# Side-chain swaps in a minibinder against an ArsR family regulator

The target, an ArsR family transcriptional regulator from Burkholderiaceae, has the sequence: MDYTPGISHLASLLADPGRAAMLWALMDGSARPAGELALIAGLSASSTSGHLARLSEGGLLVAETRGRNRYYRLAAPEIGVAIEALASASLASQPPRLRAVPVSRTAPPALRQARLL

The starting design, a 75-residue minibinder with three helices, has the sequence: MTEEELLERFRERSRRIMRGLSGLSDEEIRRFAREFGVSEEEQRRRIERARERLEAAFERMEAKYEARLERARAA

Co-folded model of the target and the binder:
Amino acid sequence: MDYTPGISHLASLLADPGRAAMLWALMDGSARPAGELALIAGLSASSTSGHLARLSEGGLLVAETRGRNRYYRLAAPEIGVAIEALASASLASQPPRLRAVPVSRTAPPALRQARLL
Amino acid sequence: MTEEELLERFRERSRRIMRGLSGLSDEEIRRFAREFGVSEEEQRRRIERARERLEAAFERMEAKYEARLERARAA
Repeated sequence: MDYTPGISHLASLLADPGRAAMLWALMDGSARPAGELALIAGLSASSTSGHLARLSEGGLLVAETRGRNRYYRLAAPEIGVAIEALASASLASQPPRLRAVPVSRTAPPALRQARLL
Repeated sequence: MTEEELLERFRERSRRIMRGLSGLSDEEIRRFAREFGVSEEEQRRRIERARERLEAAFERMEAKYEARLERARAA
């Protein structure tokens, strides 16, 4: 059985806007405290704790305690790649009605965006 | 999906998240302060620190997507 449960599981987790926001905020590999992730998701502390527990049990996040705070980060860089790939596939099948930017895409790089890396 | 669409989607998601963080109402801030056991003043400081850290992370990721787009255009 070669189907990857992580991709299907990840897709279902990304369906919730709060969970998606939390995962997106972790894409750079940084660790963030649960309280920060709650703010990012716009969710109660208890709702956030439940989501973080689910994501950790699913192997997408790792938790660590630093003092009185619990921090979370992506379990591995491959998780970030999978999120990116899934978002790309989702966009191919999603209607564009939620775009904040008009179809005009000729805008030059802004000062924040001028660097090649 | 094209690299241009990927960059646009990343920007759209990032802006939505930043707007949500910036648009927390006074009632929401009081609720978070109560839940976390801190003053409203401290909660507002935590929100601002979260915004700053997240903006820096989004800038790093955006730069990576921009580099991918430039490479695709040069090919």

The site is largely helical. Target residues A21, W24 and A25 form one nonpolar patch, A87 and L91 another, and L39 and I40 a third, leading into a loop at G42 to S44. The target also presents charged groups at D28, R32, E36 and E84. All structures and changes in binding described here are predicted rather than measured. Each variant is compared with the working design, the best one up to that point.

## R15K

Introducing R15K into the binder raises its predicted affinity for the target. Neither arginine nor lysine holds a lasting target contact from this position in helix 1. The binder repositions and its I17 leaves target W24, but the contacts do not explain the gain. The swap is carried forward.

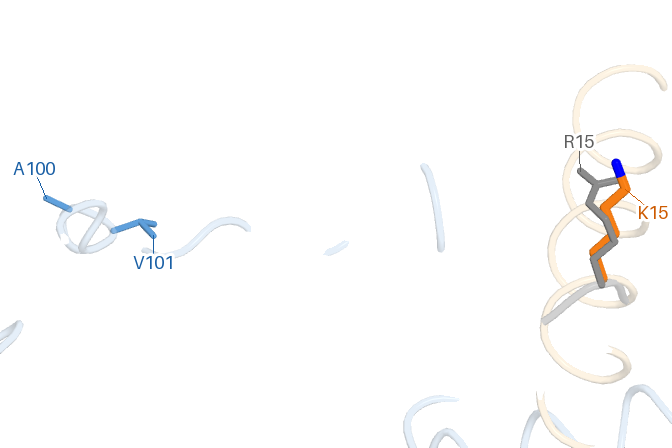
R15K, with the old side chain in gray, the new one in orange and target A100 and V101 in blue. These views use one predicted model apiece and draw its polar contacts as dashes; only those that persist from model to model count as bonds in the text.

## R9V

Were the binder to take on R9V, the result would be a large improvement in predicted binding. Arginine in helix 1 only grazes target L91, whereas valine sits against W24, A87 and L91. As the binder resettles, its E8 reaches target L91 and its I17 regains target W24. A compact nonpolar side chain probably suits this hydrophobic surface better than a long, charged one. V9 joins the working design.

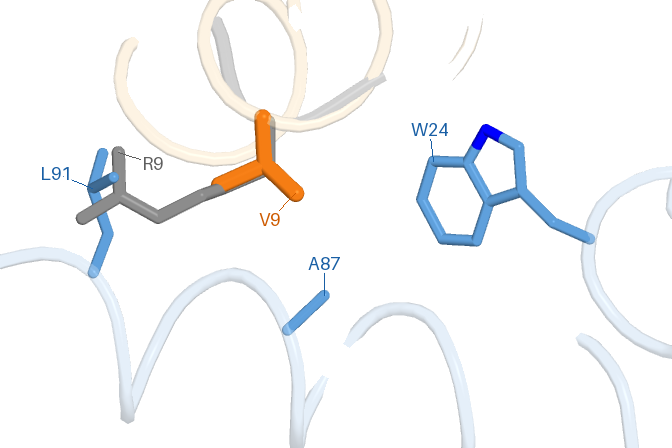
R9V beside target W24, A87 and L91, with the old binder laid onto the new pose.

## F32R

If F32R is engineered into this binder, the target is expected to find it an essentially unchanged partner. Phenylalanine in helix 2 covers target A38, L39, G42 and L43; arginine keeps L39 and hydrogen bonds to the L43 backbone. The binder moves, parting its F58 from target W24. The new bond may offset the lost packing, and F32 stays.

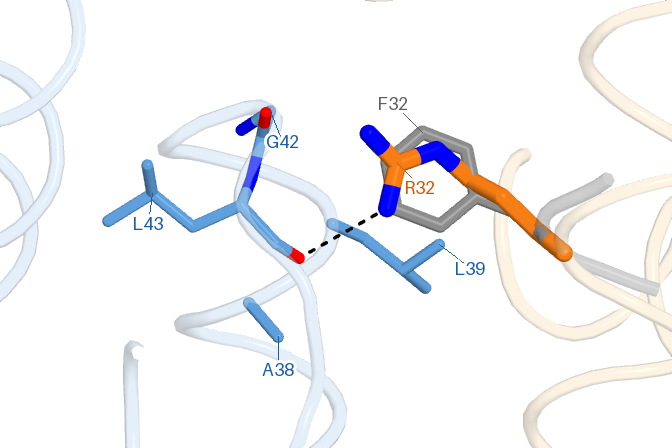
F32R with target A38, L39, G42 and L43.

## F36W

Introducing F36W leaves computed affinity about where it was. In helix 2, tryptophan preserves phenylalanine's contacts with target G35 and A45 and adds A34 and A38. There appears to be room for a larger ring but little reward, and the swap is not adopted.

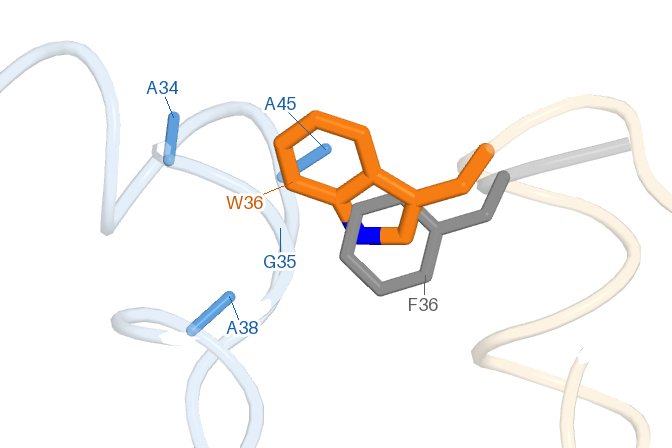
F36W with target A34, G35, A38 and A45.

## F32V

Were the binder to take on F32V, a large loss of binding would be expected. Valine sustains none of the ring's contacts with target A38, L39, G42 and L43. The binder shifts and its F58 leaves target W24, but that also happens with the tolerated arginine. Valine's short reach is therefore the likelier cause, and F32 remains.

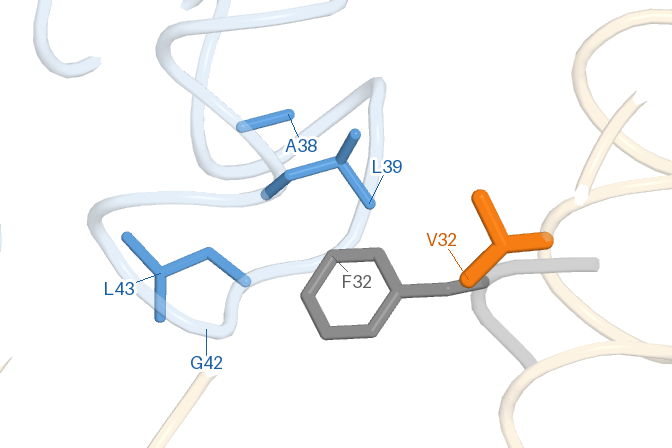
F32V with target A38, L39, G42 and L43.

## L21I and L24Y

If L21I and L24Y are engineered together, the target is predicted to find the binder a tighter partner. Isoleucine in helix 1 lies against target L39 and I40, as leucine does. In the following loop, a glancing leucine contact with target L39 gives way to a tyrosine that rests on G42 and hydrogen bonds to the L39 and G42 backbone. Binder V9 loses target W24, and binder F32 loses target A38. The new bonds plausibly help, although neither swap is tested alone. Both are kept.

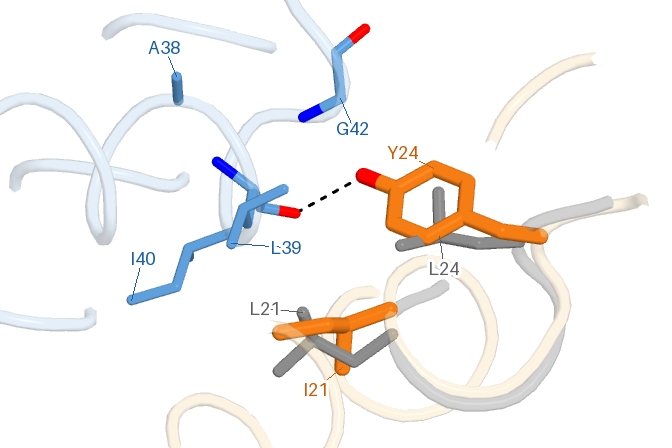
L21I and L24Y with target A38, L39, I40 and G42.

## R60M

Introducing R60M keeps modelled affinity roughly level. Arginine in helix 3 forms a salt bridge with target D28, while methionine finds no stable partner. The bridge seems to contribute little, as is common where water competes for the charges. The working design retains R60.

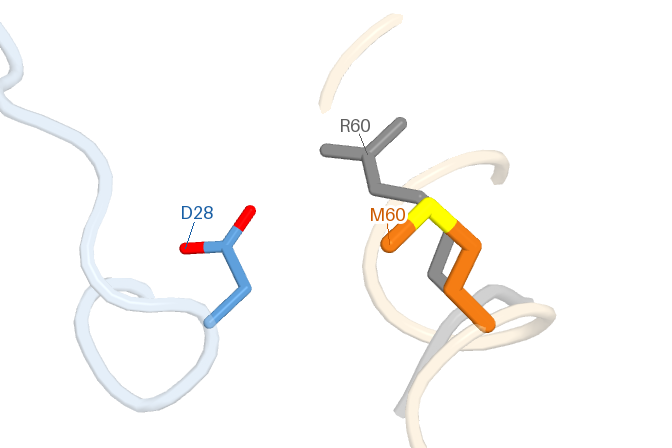
R60M with target D28.

## A57G

Were the binder to take on A57G, predicted binding would hardly change. Alanine in helix 3 rests against target D28; glycine only brushes D28 and R32, while binder F58 gains target A25. The methyl group appears dispensable, but the swap is not carried forward.

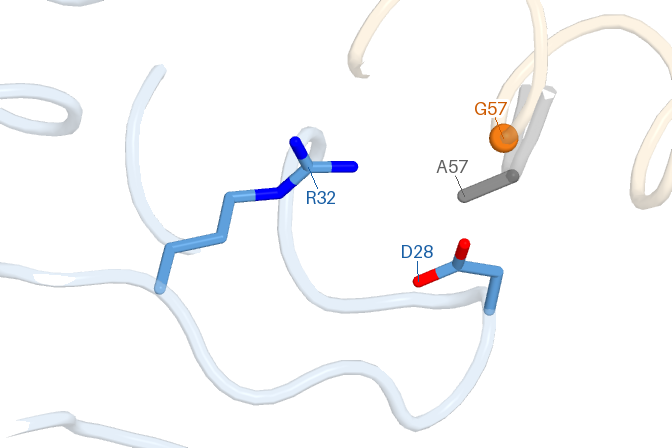
A57G with target D28 and R32.

## R46P

With R46P engineered in, the target is expected to find the binder a much looser partner. Both residues merely skim target L39, yet the binder moves and its E5 leaves target A92. Proline lacks the amide hydrogen needed for helical hydrogen bonding, so distortion of helix 3 is a likely cause. R46 stays.

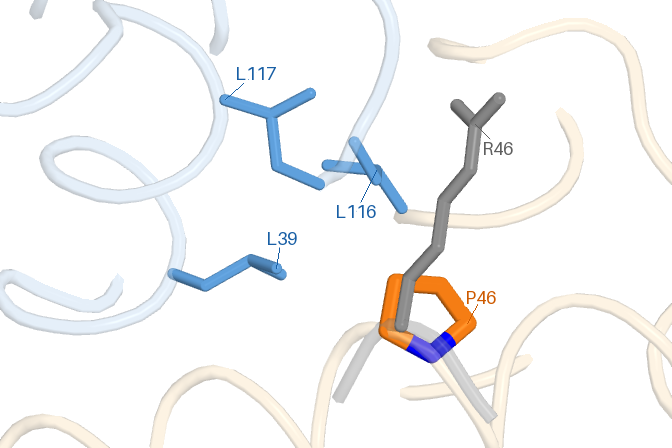
R46P with target L39, L116 and L117.

## L6E

Introducing L6E sharply lowers predicted affinity. Leucine in helix 1 lies against target E84, whereas glutamate makes no persistent contact. In the altered pose, binder E5 loses target L91 and A92, and binder A57 loses target D28. Replacing nonpolar packing with a negative charge near E84 probably pushes the surfaces apart. The variant is set aside.

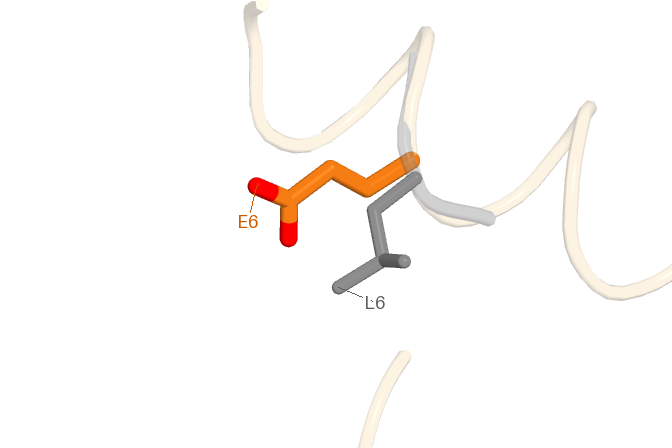
L6E, with the old binder laid onto the new pose.

## E5V

Were the binder to take on E5V, the computed result would be little change in binding. Glutamate in helix 1 contacts target L91 and A92, and valine contacts S88 and L91. The position seems to supply modest packing with no need for a charge. E5 is retained.

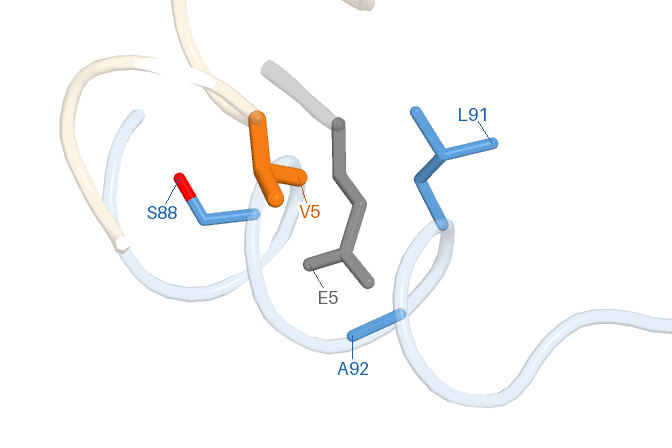
E5V with target S88, L91 and A92.

## F36M and I47F

If F36M and I47F are engineered together, the binder becomes a far looser partner in the prediction. Methionine in helix 2 only grazes target G35 and A45, which the ring covers. Position 47 in helix 3 still meets target L39, but the binder shifts and its E5 loses target A92. Weaker packing at 36, crowding at 47 or both could be responsible. Neither swap is kept.

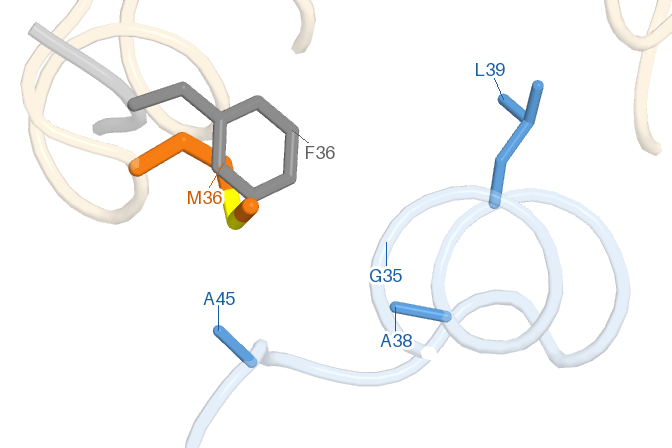
F36M with target G35, A38, L39 and A45.

## L54Y

Introducing L54Y lowers modelled affinity. Leucine in helix 3 spans target A25 and I40, while tyrosine holds only A25. As the binder adjusts, its V9 gains target W24 and its I21 loses target L39. The larger, more polar ring probably fits this patch poorly, and L54 stays.

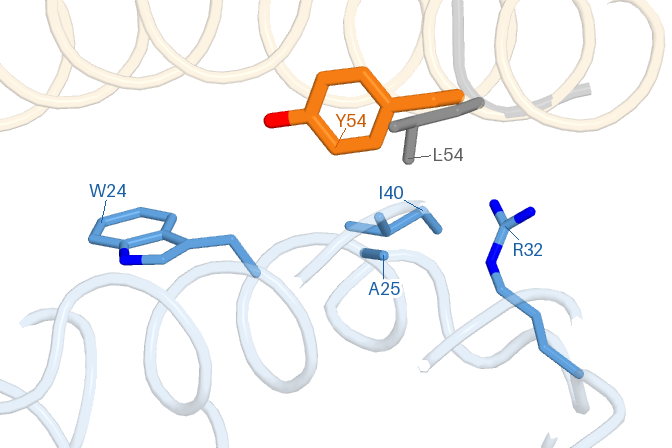
L54Y beside target W24, A25, R32 and I40, with the old binder laid onto the new pose.

## R53K

Were the binder to take on R53K, no appreciable change in binding would be expected. From helix 3, either residue forms a salt bridge with target E36 while lying near the positive charge of target R32. The two cations appear interchangeable, and the working design keeps arginine.

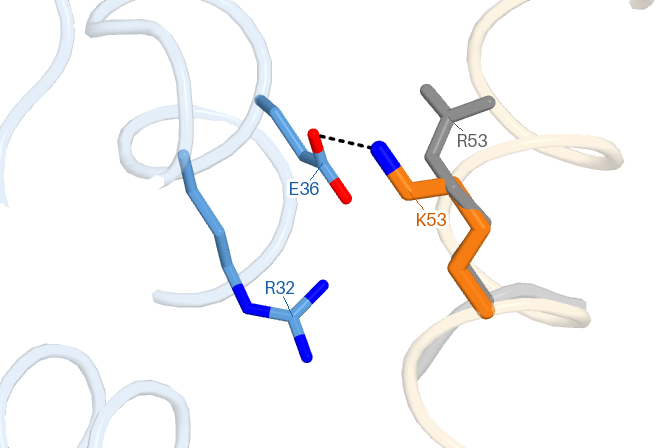
R53K with target R32 and E36.

## I21Y

If I21Y is engineered into this binder, the target is predicted to find it a much looser partner. Tyrosine keeps isoleucine's contact with target L39 but gives up I40. The binder is displaced: its Y24 loses the hydrogen bond to target G42, and its E5 leaves target L91 and A92. Since leucine and isoleucine both fit here, the ring is probably too bulky. I21 remains.

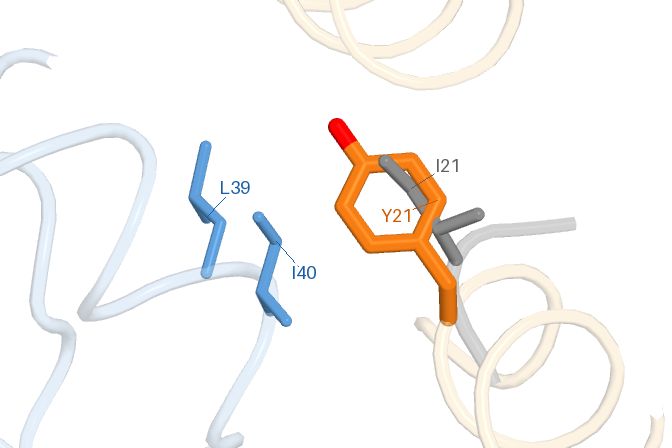
I21Y beside target L39 and I40, with the old binder laid onto the new pose.

## L54E

Introducing L54E greatly lowers computed affinity. Glutamate trades leucine's packing against target A25 and I40 for a salt bridge with R32. The interface rearranges, with binder V9, F10 and I17 gaining target W24, M27 and I40, respectively, while packing against target A21, G42 and A92 is lost. The bridge apparently cannot replace the hydrophobic fit, which tyrosine also disturbs. L54 is retained.

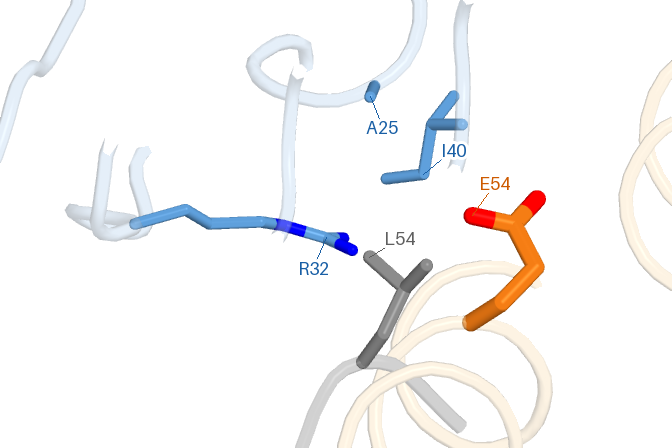
L54E with target A25, R32 and I40.

## E59G

Were the binder to take on E59G, predicted binding would stay about the same. Neither residue engages the target consistently from this point in helix 3, which may explain the tolerance, although glycine generally destabilizes helices. The swap is not adopted.

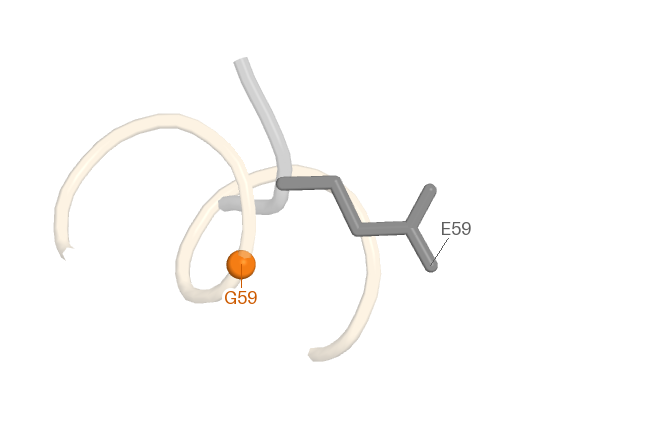
E59G in close-up.

## E5Q and Y24D

If E5Q and Y24D are engineered together, the target is expected to find the binder a far looser partner. Glutamine preserves the contacts with target L91 and A92, but aspartate loses tyrosine's packing on target G42 and its backbone hydrogen bonds. The binder moves, its I21 leaves target I40, and its S22 forms a main-chain hydrogen bond with target L39. Because position 5 tolerates valine, Y24D is the likelier cause, though it is not tested alone. Neither swap is kept.

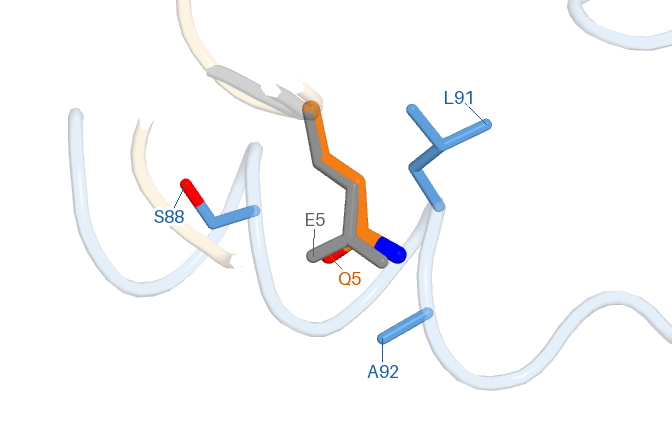
E5Q beside target S88, L91 and A92, with the old binder laid onto the new pose.

## What the target wants from a binder

The best design overall carries R9V, R15K, L21I and L24Y, and is predicted to bind far better than the start, with a confidently modelled interface.

Its sequence is: MTEEELLEVFRERSKRIMRGISGYSDEEIRRFAREFGVSEEEQRRRIERARERLEAAFERMEAKYEARLERARAA

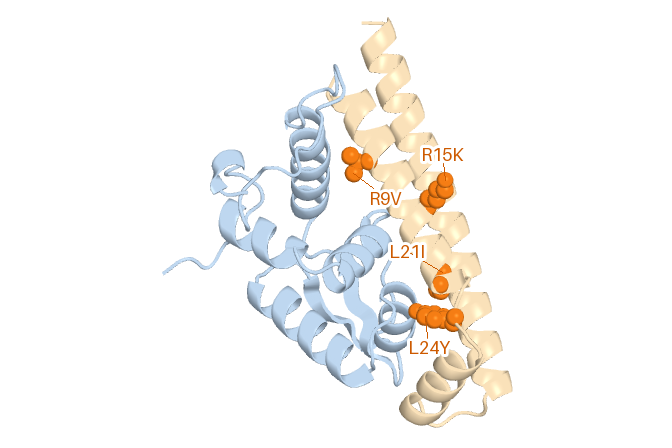
The final complex, with the target in pale blue, the binder in pale orange and side chains that differ from the start as orange spheres.

The predictions favor nonpolar side chains sized to each patch. On the binder, these are a compact valine at 9 against target A87 and L91, leucine at 6 beside target E84, isoleucine or leucine at 21 against target L39 and I40, and leucine at 54 across target A25 and I40. Near the target loop, they favor tyrosine at binder position 24, as tested alongside I21, to reach the backbone, and a long side chain such as phenylalanine or arginine at 32. Phenylalanine and tryptophan serve similarly at binder position 36.

Salt bridges appear less decisive: binder R53 can become lysine, and the bridge from binder R60 can go. The predictions argue against acids at binder positions 6 and 54, tyrosine at 21 or 54, a short side chain at 32, and proline at 46 within helix 3. They also disfavor F36M with I47F and E5Q with Y24D, although that evidence applies to each pair as a whole.